The target is a PUA domain-containing protein from a Candidatus Bathyarchaeota archaeon.

Target sequence: MTKISKRHFLKGKETQKLMDEISKNTKIQMRNILGRKPKIELINFDETRIFIVESKALFAFYKKSWIPTLIFEEALNLMPKIIVDMGAVPHVCNGADIMAPGIVEVEGKFQEGDLVTILDEKYKKSIAVGVALKGSEEIVRTKRGKVVKNIHFVGDKLWKFIKSLR

Starting nanobody, numbered sequentially along the chain: EVQLVESGGGLVQPGGSLRLSCAASDYANRIFLIGWYRQAPGKGREFVAAILVGGVTFYADSVKGRFTISRDNSKNTVYLQMNSLRAEDTAVYYCAAETFRSSGGDYWGQGTQVTVSS

A model of the two together, with the target as the first chain:
């Protein structure tokens, strides 16, 4: 069973450093979404750092990556998107990396190492956040192999924790 | 708007079984997943199990092997079969639905009490 080891509110300086770090890693100006002085609570959860904004776990440092969580819809909507066929959805939601044959559409521009959100083809639901292994122009020409490393997905430990906080 | 109605709670002896039901309203085709959560007195809410559209299931470690979640799409109903019940399973059980466009959060039922006591 996973246990919370530390929980506290960030001080103003820590908050600004976090906002800068998340903005850099997502390439999104988080202050435009959350305001300039949000109250942020940090929860340590195993080796994961989870950041609570107004009772919602919107950010995490998870699997060595700074990411928005799957409940931070405003950030996810601004991220580049990899749309996968419906057959890929169960595999993605079981932790599988995204393979080129499963991709039906790529939206937005990104480079290798950038964060992307993974959407289902039918309803465009964000089901995962991953790290691109190829840039947006290269990925559309790729016919096989792994193209996105799956970091955070519906059903993972982080997702289960987030859903319990609601 | 999705409405959820839980049923099937009650009092049961340790080692016994219960089957919970979560019936969804006419908007069930817009549901991405339905999950079960529980809250014991004096404790925080805990994830129990969930089932996605398409049938993929997830379980908390504490219930794996004892609980089974399933869905009958023709009745817009999700079931939680709870076997080998223990005192620590005593809680109010809630079902919650996440739709494909859940920008405002999940839809929650009112809860059903499960009490495991000799």
């Amino acid at each position: 069973m996973t246990k919370i080891s530390k929980r506290h509110f960030l001080k103003g300086k820590e908050t600004q450093k976090l906002m800068d770090e998340i903005s850099k890693n997502t390439k999104i100006q988080m202050r435009n979404i959350l305001g300039r002085k949000p109250k942020i609570e940090l929860i340590n959860f195993d080796e994961t750092r989870i950041f609570i904004v107004e009772s919602k776990a919107l950010f995490a440092f998870y699997k060595k990556s700074w990411i928005p969580t799957l409940i931070f819809e405003e950030a996810l909507n601004l991220m580049p998107k990899i749309i996968v066929d419906m057959g890929a959805v169960p595999h993605v939601c079981n932790g599988a990396d995204i393979m080129a044959p499963g991709i039906v559409e790529v939206e937005g521009k990104f480079q290798e190492g950038d964060l992307v959100t993974i959407l289902d083809e039918k309803y465009k639901k964000s089901i995962a956040v991953g790290v691109a292994l190829k840039g947006s122009e290269e990925i559309v020409r790729t016919k096989r192999g792994k193209v996105v490393k799956n970091i955070h997905f519906v059903g993972d430990k982080l997702w289960k924790f987030i859903k319990s906080l609601r | 708007e999705v409405q959820l109605v839980e049923s099937g709670g009650g009092l049961v002896q340790p080692g016994g079984s219960l089957r919970l039901s979560c019936a969804a309203s006419d908007y069930a085709n817009r549901i991405f997943l339905i999950g079960w959560y529980r809250q014991a007195p004096g404790k925080g809410r805990e994830f129990v199990a969930a089932i996605l559209v398409g049938g993929v299931t997830f379980y908390a470690d504490s219930v794996k092997g004892r609980f089974t979640i399933s869905r009958d799409n023709s009745k817009n109903t999700v079931y939680l079969q709870m076997n080998s019940l223990r005192a620590e399973d005593t809680a109010v059980y809630y079902c919650a639905a996440e739709t494909f466009r859940s920008s405002g959060g999940d839809y929650w039922g009112q809860g059903t009490q499960v009490t495991v006591s000799s």

All structures and binding effects described here are computed, not measured.

## Step 1: F58L

The binder's Phe58, in CDR2, rests against the target's Cys93, Val154 and Gly155. With leucine in its place, the nanobody is predicted to bind about as well, and the starting design remains the running best. Leu58 keeps Gly155 and trades the other partners for target Trp159, which suggests that this site does not require an aromatic ring.

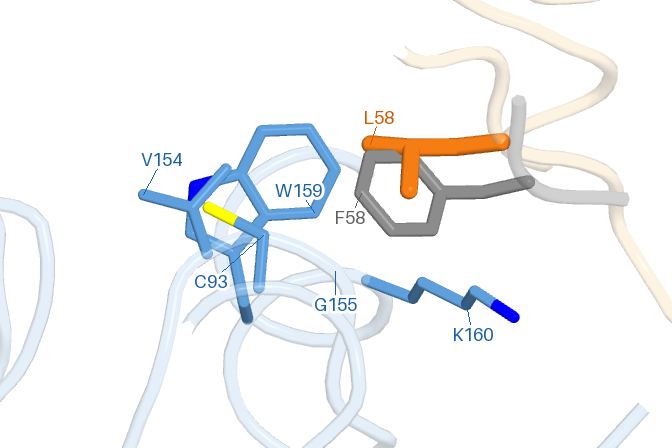
F58L beside target Cys93, Val154, Gly155, Trp159 and Lys160, with the old side chain gray, the new one orange and target residues blue. In every panel, a dashed line is a polar contact in that particular model; the text goes by what most predictions agree on, which may be fewer bonds.

## Step 2: F32M+Y59D

In CDR1, Phe32 lies against target Lys125, Ile127 and Val154, while Tyr59 in CDR2 makes a backbone hydrogen bond to target Lys160. The pair of replacements is predicted to be very harmful and is dropped. The variant cannot be placed reliably on the target, so there are no new contacts to read. Losing either ring, or adding a charge at position 59, could be responsible.

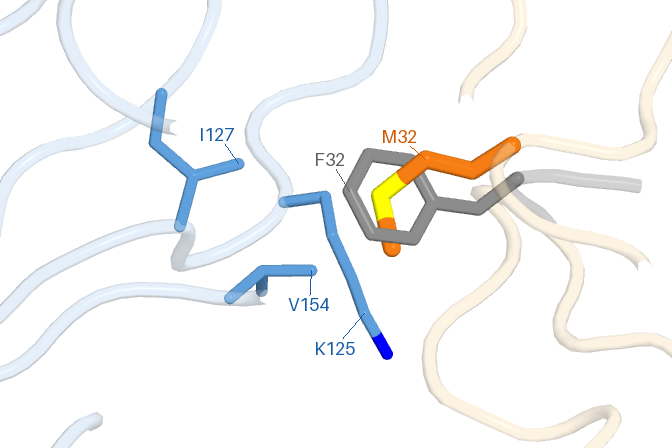
F32M with target Lys125, Ile127 and Val154.

## Step 3: L52F+F100W

Both replacements add bulk. Leu52 in CDR2 touches target Cys93, and Phe100 in CDR3 leans on target Tyr123 and Lys125. This variant is predicted to bind worse, so the starting design stays.

Phe52 reaches target Val89 and Ile127 as well as Cys93, but the binder's Phe32 loses Ile127 and Val154, and Trp100 keeps only Tyr123. Like charges also draw near, binder Arg45 to target Arg166 and binder Glu98 to target Glu73. The larger rings may shift how the nanobody sits, gaining contact locally at a cost elsewhere.

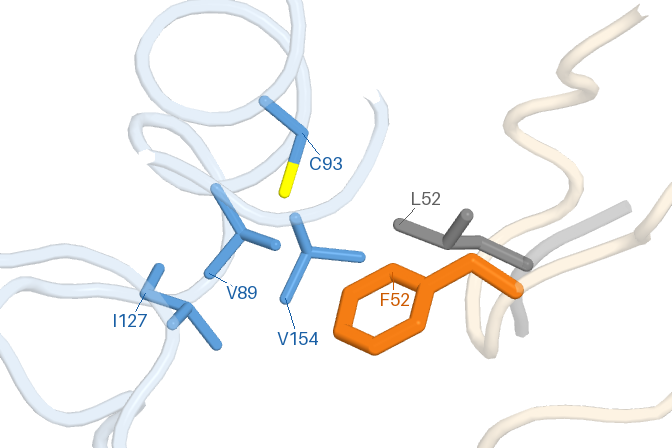
L52F among target Val89, Cys93, Ile127 and Val154.

## Step 4: F32W+R101S

Phe32, against target Lys125, Ile127 and Val154, becomes tryptophan, and Arg101, a CDR3 residue with no lasting target contact, becomes serine. The design is predicted to bind better, and both replacements enter the running best.

Trp32 retains only Lys125, and binder Leu52 loses its packing against target Cys93. However, binder Val53 now meets target Tyr123, and binder Trp108 meets target Arg166. A small reseating may help, as may removing a positive charge from a loop that faces target lysines. The step cannot separate the two replacements.

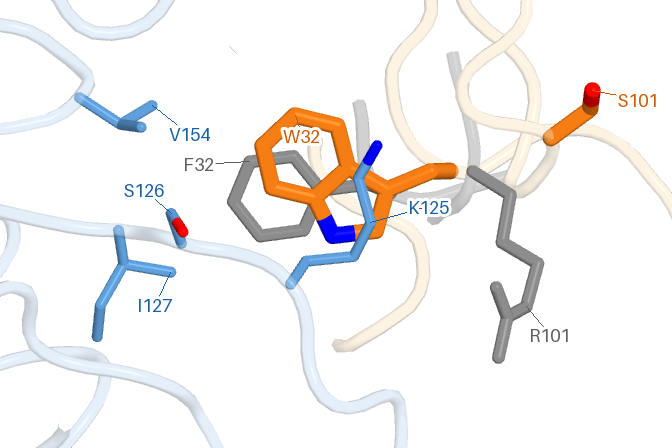
F32W+R101S with target Lys125, Ser126, Ile127 and Val154.

## Step 5: Y59G+D106F

Binder Tyr59 has its backbone hydrogen bond to target Lys160, and Asp106 in CDR3 forms salt bridges with target Lys163 and Arg166. Replacing both is predicted to make binding far worse, and neither change is kept.

Gly59 preserves the hydrogen bond, which needs no side chain. Phe106 still lies against Arg166 but cannot pair with a charge. The lost salt bridges are a plausible cause, though glycine may also loosen the binder's backbone.

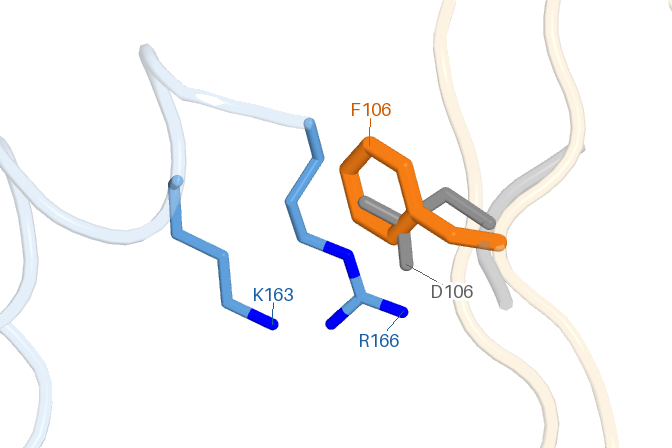
D106F next to target Lys163 and Arg166.

## Step 6: F58P+S103K

Proline replaces Phe58, which touches target Cys93, Val154 and Gly155, and lysine replaces Ser103, a CDR3 residue that grazes target Glu73. The combination is predicted to be harmless but no gain, leaving the running best unchanged.

Pro58 sits against target Gly155 and Trp159, while Lys103 finds no stable partner. Target Arg166 swaps a hydrogen bond with binder Arg45 for one with Tyr37. Binder Phe47 and Leu52 gain packing, and Glu98 loses its salt bridge to target Lys125. These shifts may roughly cancel.

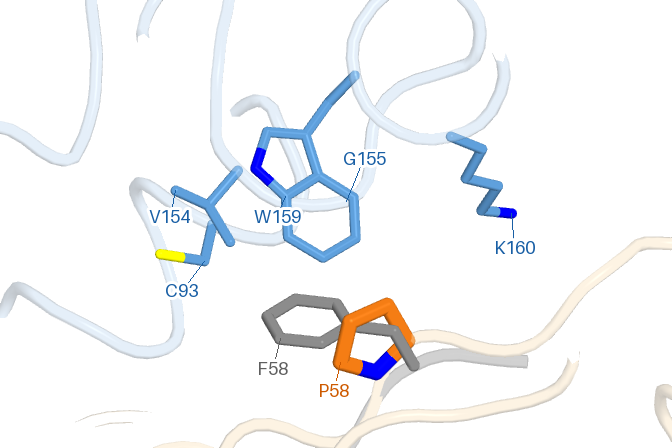
F58P with target Cys93, Val154, Gly155, Trp159 and Lys160.

## Step 7: A28L+G54I

Neither Ala28 in CDR1 nor Gly54 in CDR2 makes consistent contact with the target. Enlarging both is predicted to be helpful, and this variant becomes the running best.

Leu28 remains out of contact, whereas Ile54 reaches Val89 on a target helix and Tyr123 on a target loop. Covering nonpolar surface that glycine leaves open is the likeliest explanation, although an indirect contribution from Leu28 cannot be excluded.

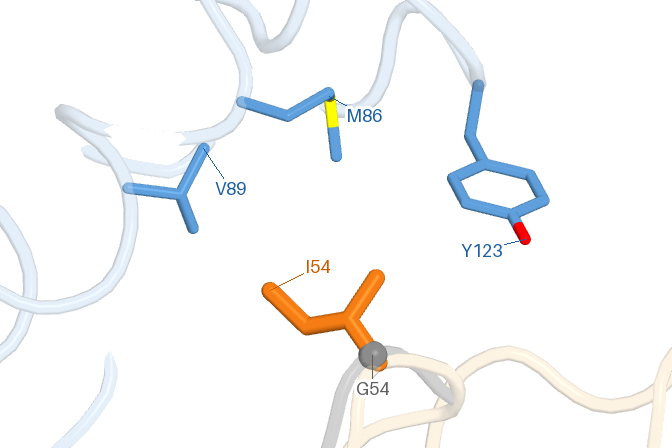
G54I beside target Met86, Val89 and Tyr123.

## Step 8: G104L

Gly104 in CDR3 has no regular partner on the target. Leucine here is predicted to make no real difference and is not carried forward. Leu104 finds no partner either, and a hydrophobic side chain probably offers little with nothing to cover. Binder Asp106 loses its salt bridge to target Lys163, and binder Lys64 approaches target Lys160, without evident cost.

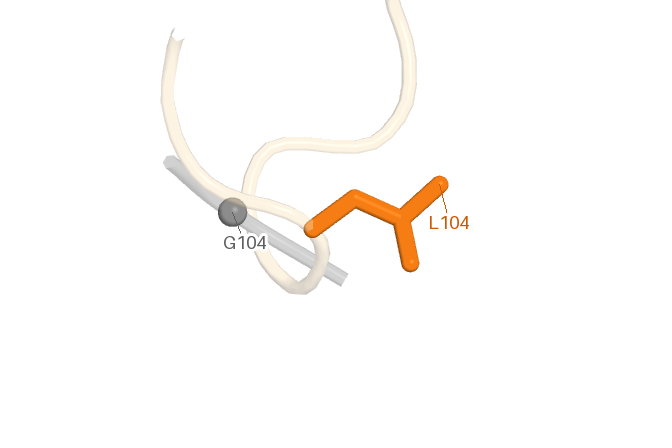
G104L, with the old binder laid onto the new pose and no target residue near enough to draw.

## Step 9: S102R

Ser102 in CDR3 only brushes target Glu73. The arginine variant is predicted to bind about equally well, so the running best stands. Arg102 makes the same glancing contact and forms no salt bridge. Opposite charges may gain little from being neighbors unless they are held in a suitable geometry.

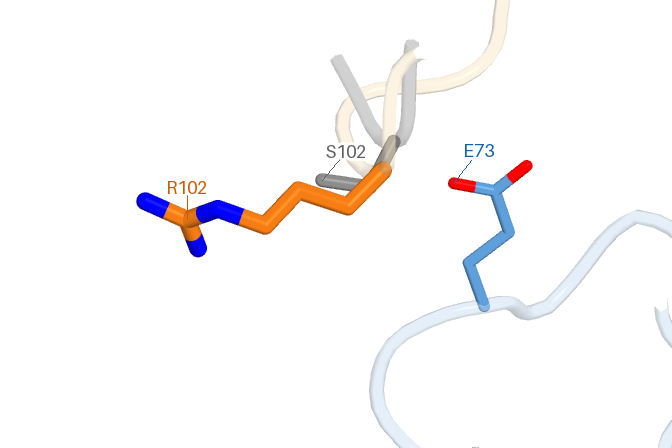
S102R near target Glu73.

## Step 10: L52F+V53T

In CDR2, Leu52 now lightly touches target Cys93 and Val154, and Val53 rests on target Tyr123. Together the replacements are predicted to be very harmful, and they are discarded.

Phe52 presses against target Val89, Cys93 and Val154, and Thr53 keeps Tyr123, so the contacts alone do not explain the loss. Phenylalanine at 52 also accompanies the decline in step 3, hinting at crowding, but threonine's hydroxyl may be poorly suited to a nonpolar contact too.

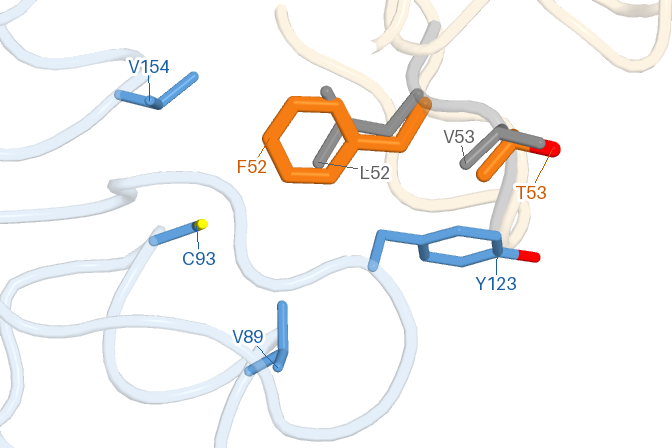
L52F+V53T with target Val89, Cys93, Tyr123 and Val154.

## Step 11: L52G+I54L

This step removes the Leu52 side chain, which skims target Cys93 and Val154, and reshapes Ile54, which lies against target Val89 and Tyr123. The variant is predicted to bind far worse and is set aside. No trustworthy bound arrangement emerges. Leu52 may support the shape of CDR2 despite its light contacts, or position 54 may depend on isoleucine's branching near the backbone.

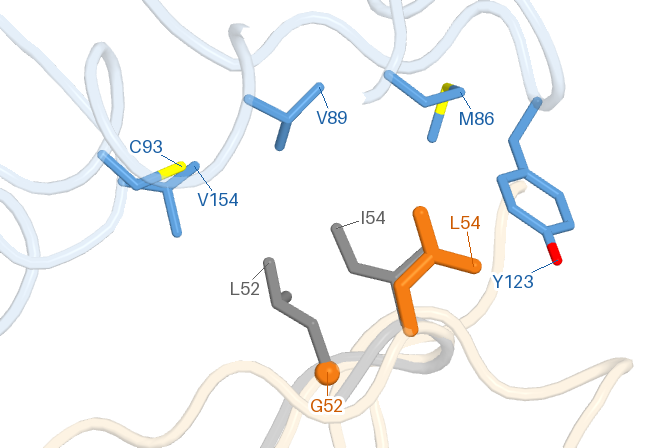
L52G+I54L laid onto the earlier design's pose, with target Met86, Val89, Cys93, Tyr123 and Val154.

## Step 12: W32F

Binder Trp32, now touching target Lys125 and Ile127, returns to phenylalanine. The reversal is predicted to be harmless without helping, and the running best keeps tryptophan.

Phe32 holds both contacts and adds target Val154. Either ring appears adequate here. The gain in step 4 may therefore owe something to R101S, although the surrounding design has changed since then.

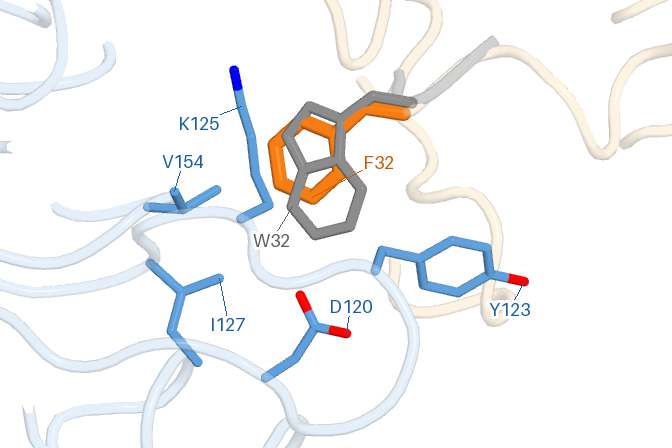
W32F among target Asp120, Tyr123, Lys125, Ile127 and Val154.

## Step 13: F58V

Valine replaces binder Phe58, still against target Cys93, Val154 and Gly155. This single replacement is predicted to be helpful and joins the running best.

Val58 meets target Gly155, Trp159 and Lys160. Elsewhere, binder Phe47, Leu52 and Ile54 gain packing against target Lys163, Val154 and Asp120, respectively. The salt bridges from binder Glu98 to target Lys125 and from Asp106 to Lys163 are lost, as is Val56's contact with target Pro90. Leucine and proline also reach Trp159 in variants with no predicted gain, so shrinking the residue seems insufficient. Valine's particular branched shape may let the surfaces settle together more closely.

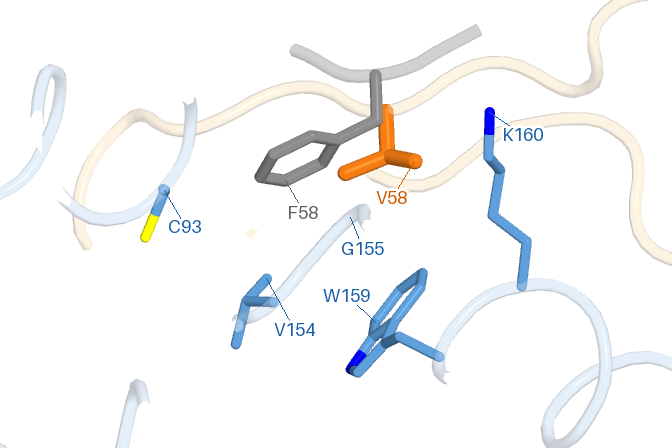
F58V beside target Cys93, Val154, Gly155, Trp159 and Lys160.

## Step 14: W32Q+V56S

Polar residues replace Trp32, which lies against target Lys125 and Ile127, and Val56 in CDR2, which touches target Cys93. Predicted binding is far worse, and the running best is retained.

Gln32 keeps only Lys125, Ser56 just grazes target Val89 and Cys93, and binder Phe100 loses Lys125. Reduced hydrophobic packing is the probable cause, though the share of each replacement is unknown.

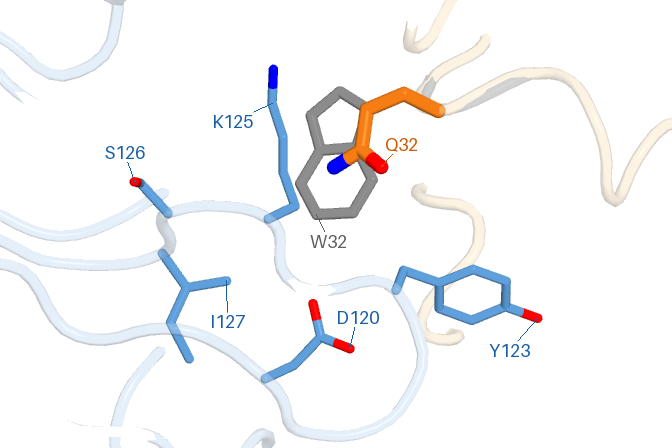
W32Q with target Asp120, Tyr123, Lys125, Ser126 and Ile127.

## Step 15: E98Q+D106K

In CDR3, Glu98 forms salt bridges with target Lys163 and Arg166, and Asp106 pairs with Arg166. Neutralizing one and reversing the other is predicted to be very harmful, so both acids stay. The variant has no dependable placement on the target. It probably loses the attraction to this basic patch and adds repulsion from Lys106.

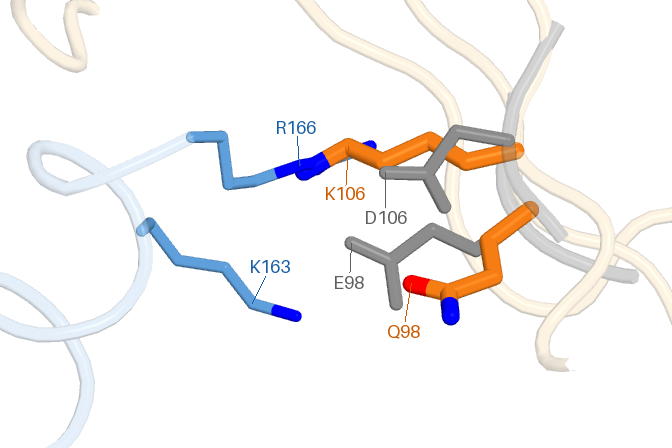
E98Q+D106K laid onto the earlier design's pose, with target Lys163 and Arg166.

## The final design

The overall best is the design from step 13, carrying A28L+F32W+G54I+F58V+R101S. It is predicted to bind far better than the start, and its interface is modelled with confidence.

Final sequence: EVQLVESGGGLVQPGGSLRLSCAASDYLNRIWLIGWYRQAPGKGREFVAAILVIGVTVYADSVKGRFTISRDNSKNTVYLQMNSLRAEDTAVYYCAAETFSSSGGDYWGQGTQVTVSS

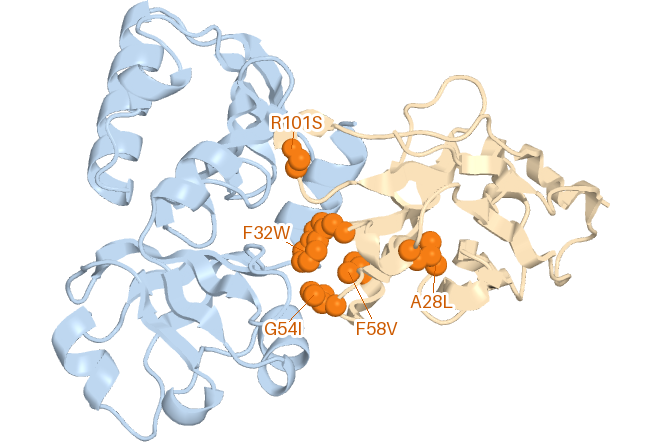
The whole final complex, with the target pale blue, the binder pale orange and side chains that differ from the start as orange spheres.

## What the predictions favor

The predictions favor a hydrophobic CDR2 of modest bulk. The binder's Ile54 covers target Met86, Val89, Asp120 and Tyr123, while Leu52, Val53 and Val56 meet target Val154, Tyr123 and Cys93, respectively. Val58, the only replacement predicted to help on its own, joins binder Leu33 and Phe47 around target Trp159. The latter two are untested, as is the salt bridge from binder Asp61 to target Lys160.

Around target Lys125, the favored binder residues are aromatic: phenylalanine or tryptophan at 32, and phenylalanine at 100. Opposite target Lys163 and Arg166, they are the acids Glu98 and Asp106. Larger side chains tried at binder positions 102 to 104 bring no predicted benefit.

The warnings all come from paired replacements, so each is provisional. The predictions disfavor phenylalanine or glycine at binder position 52, loss of the ring at 32 or 59, polar residues at 53 or 56, and removal or reversal of the negative charges at 98 and 106.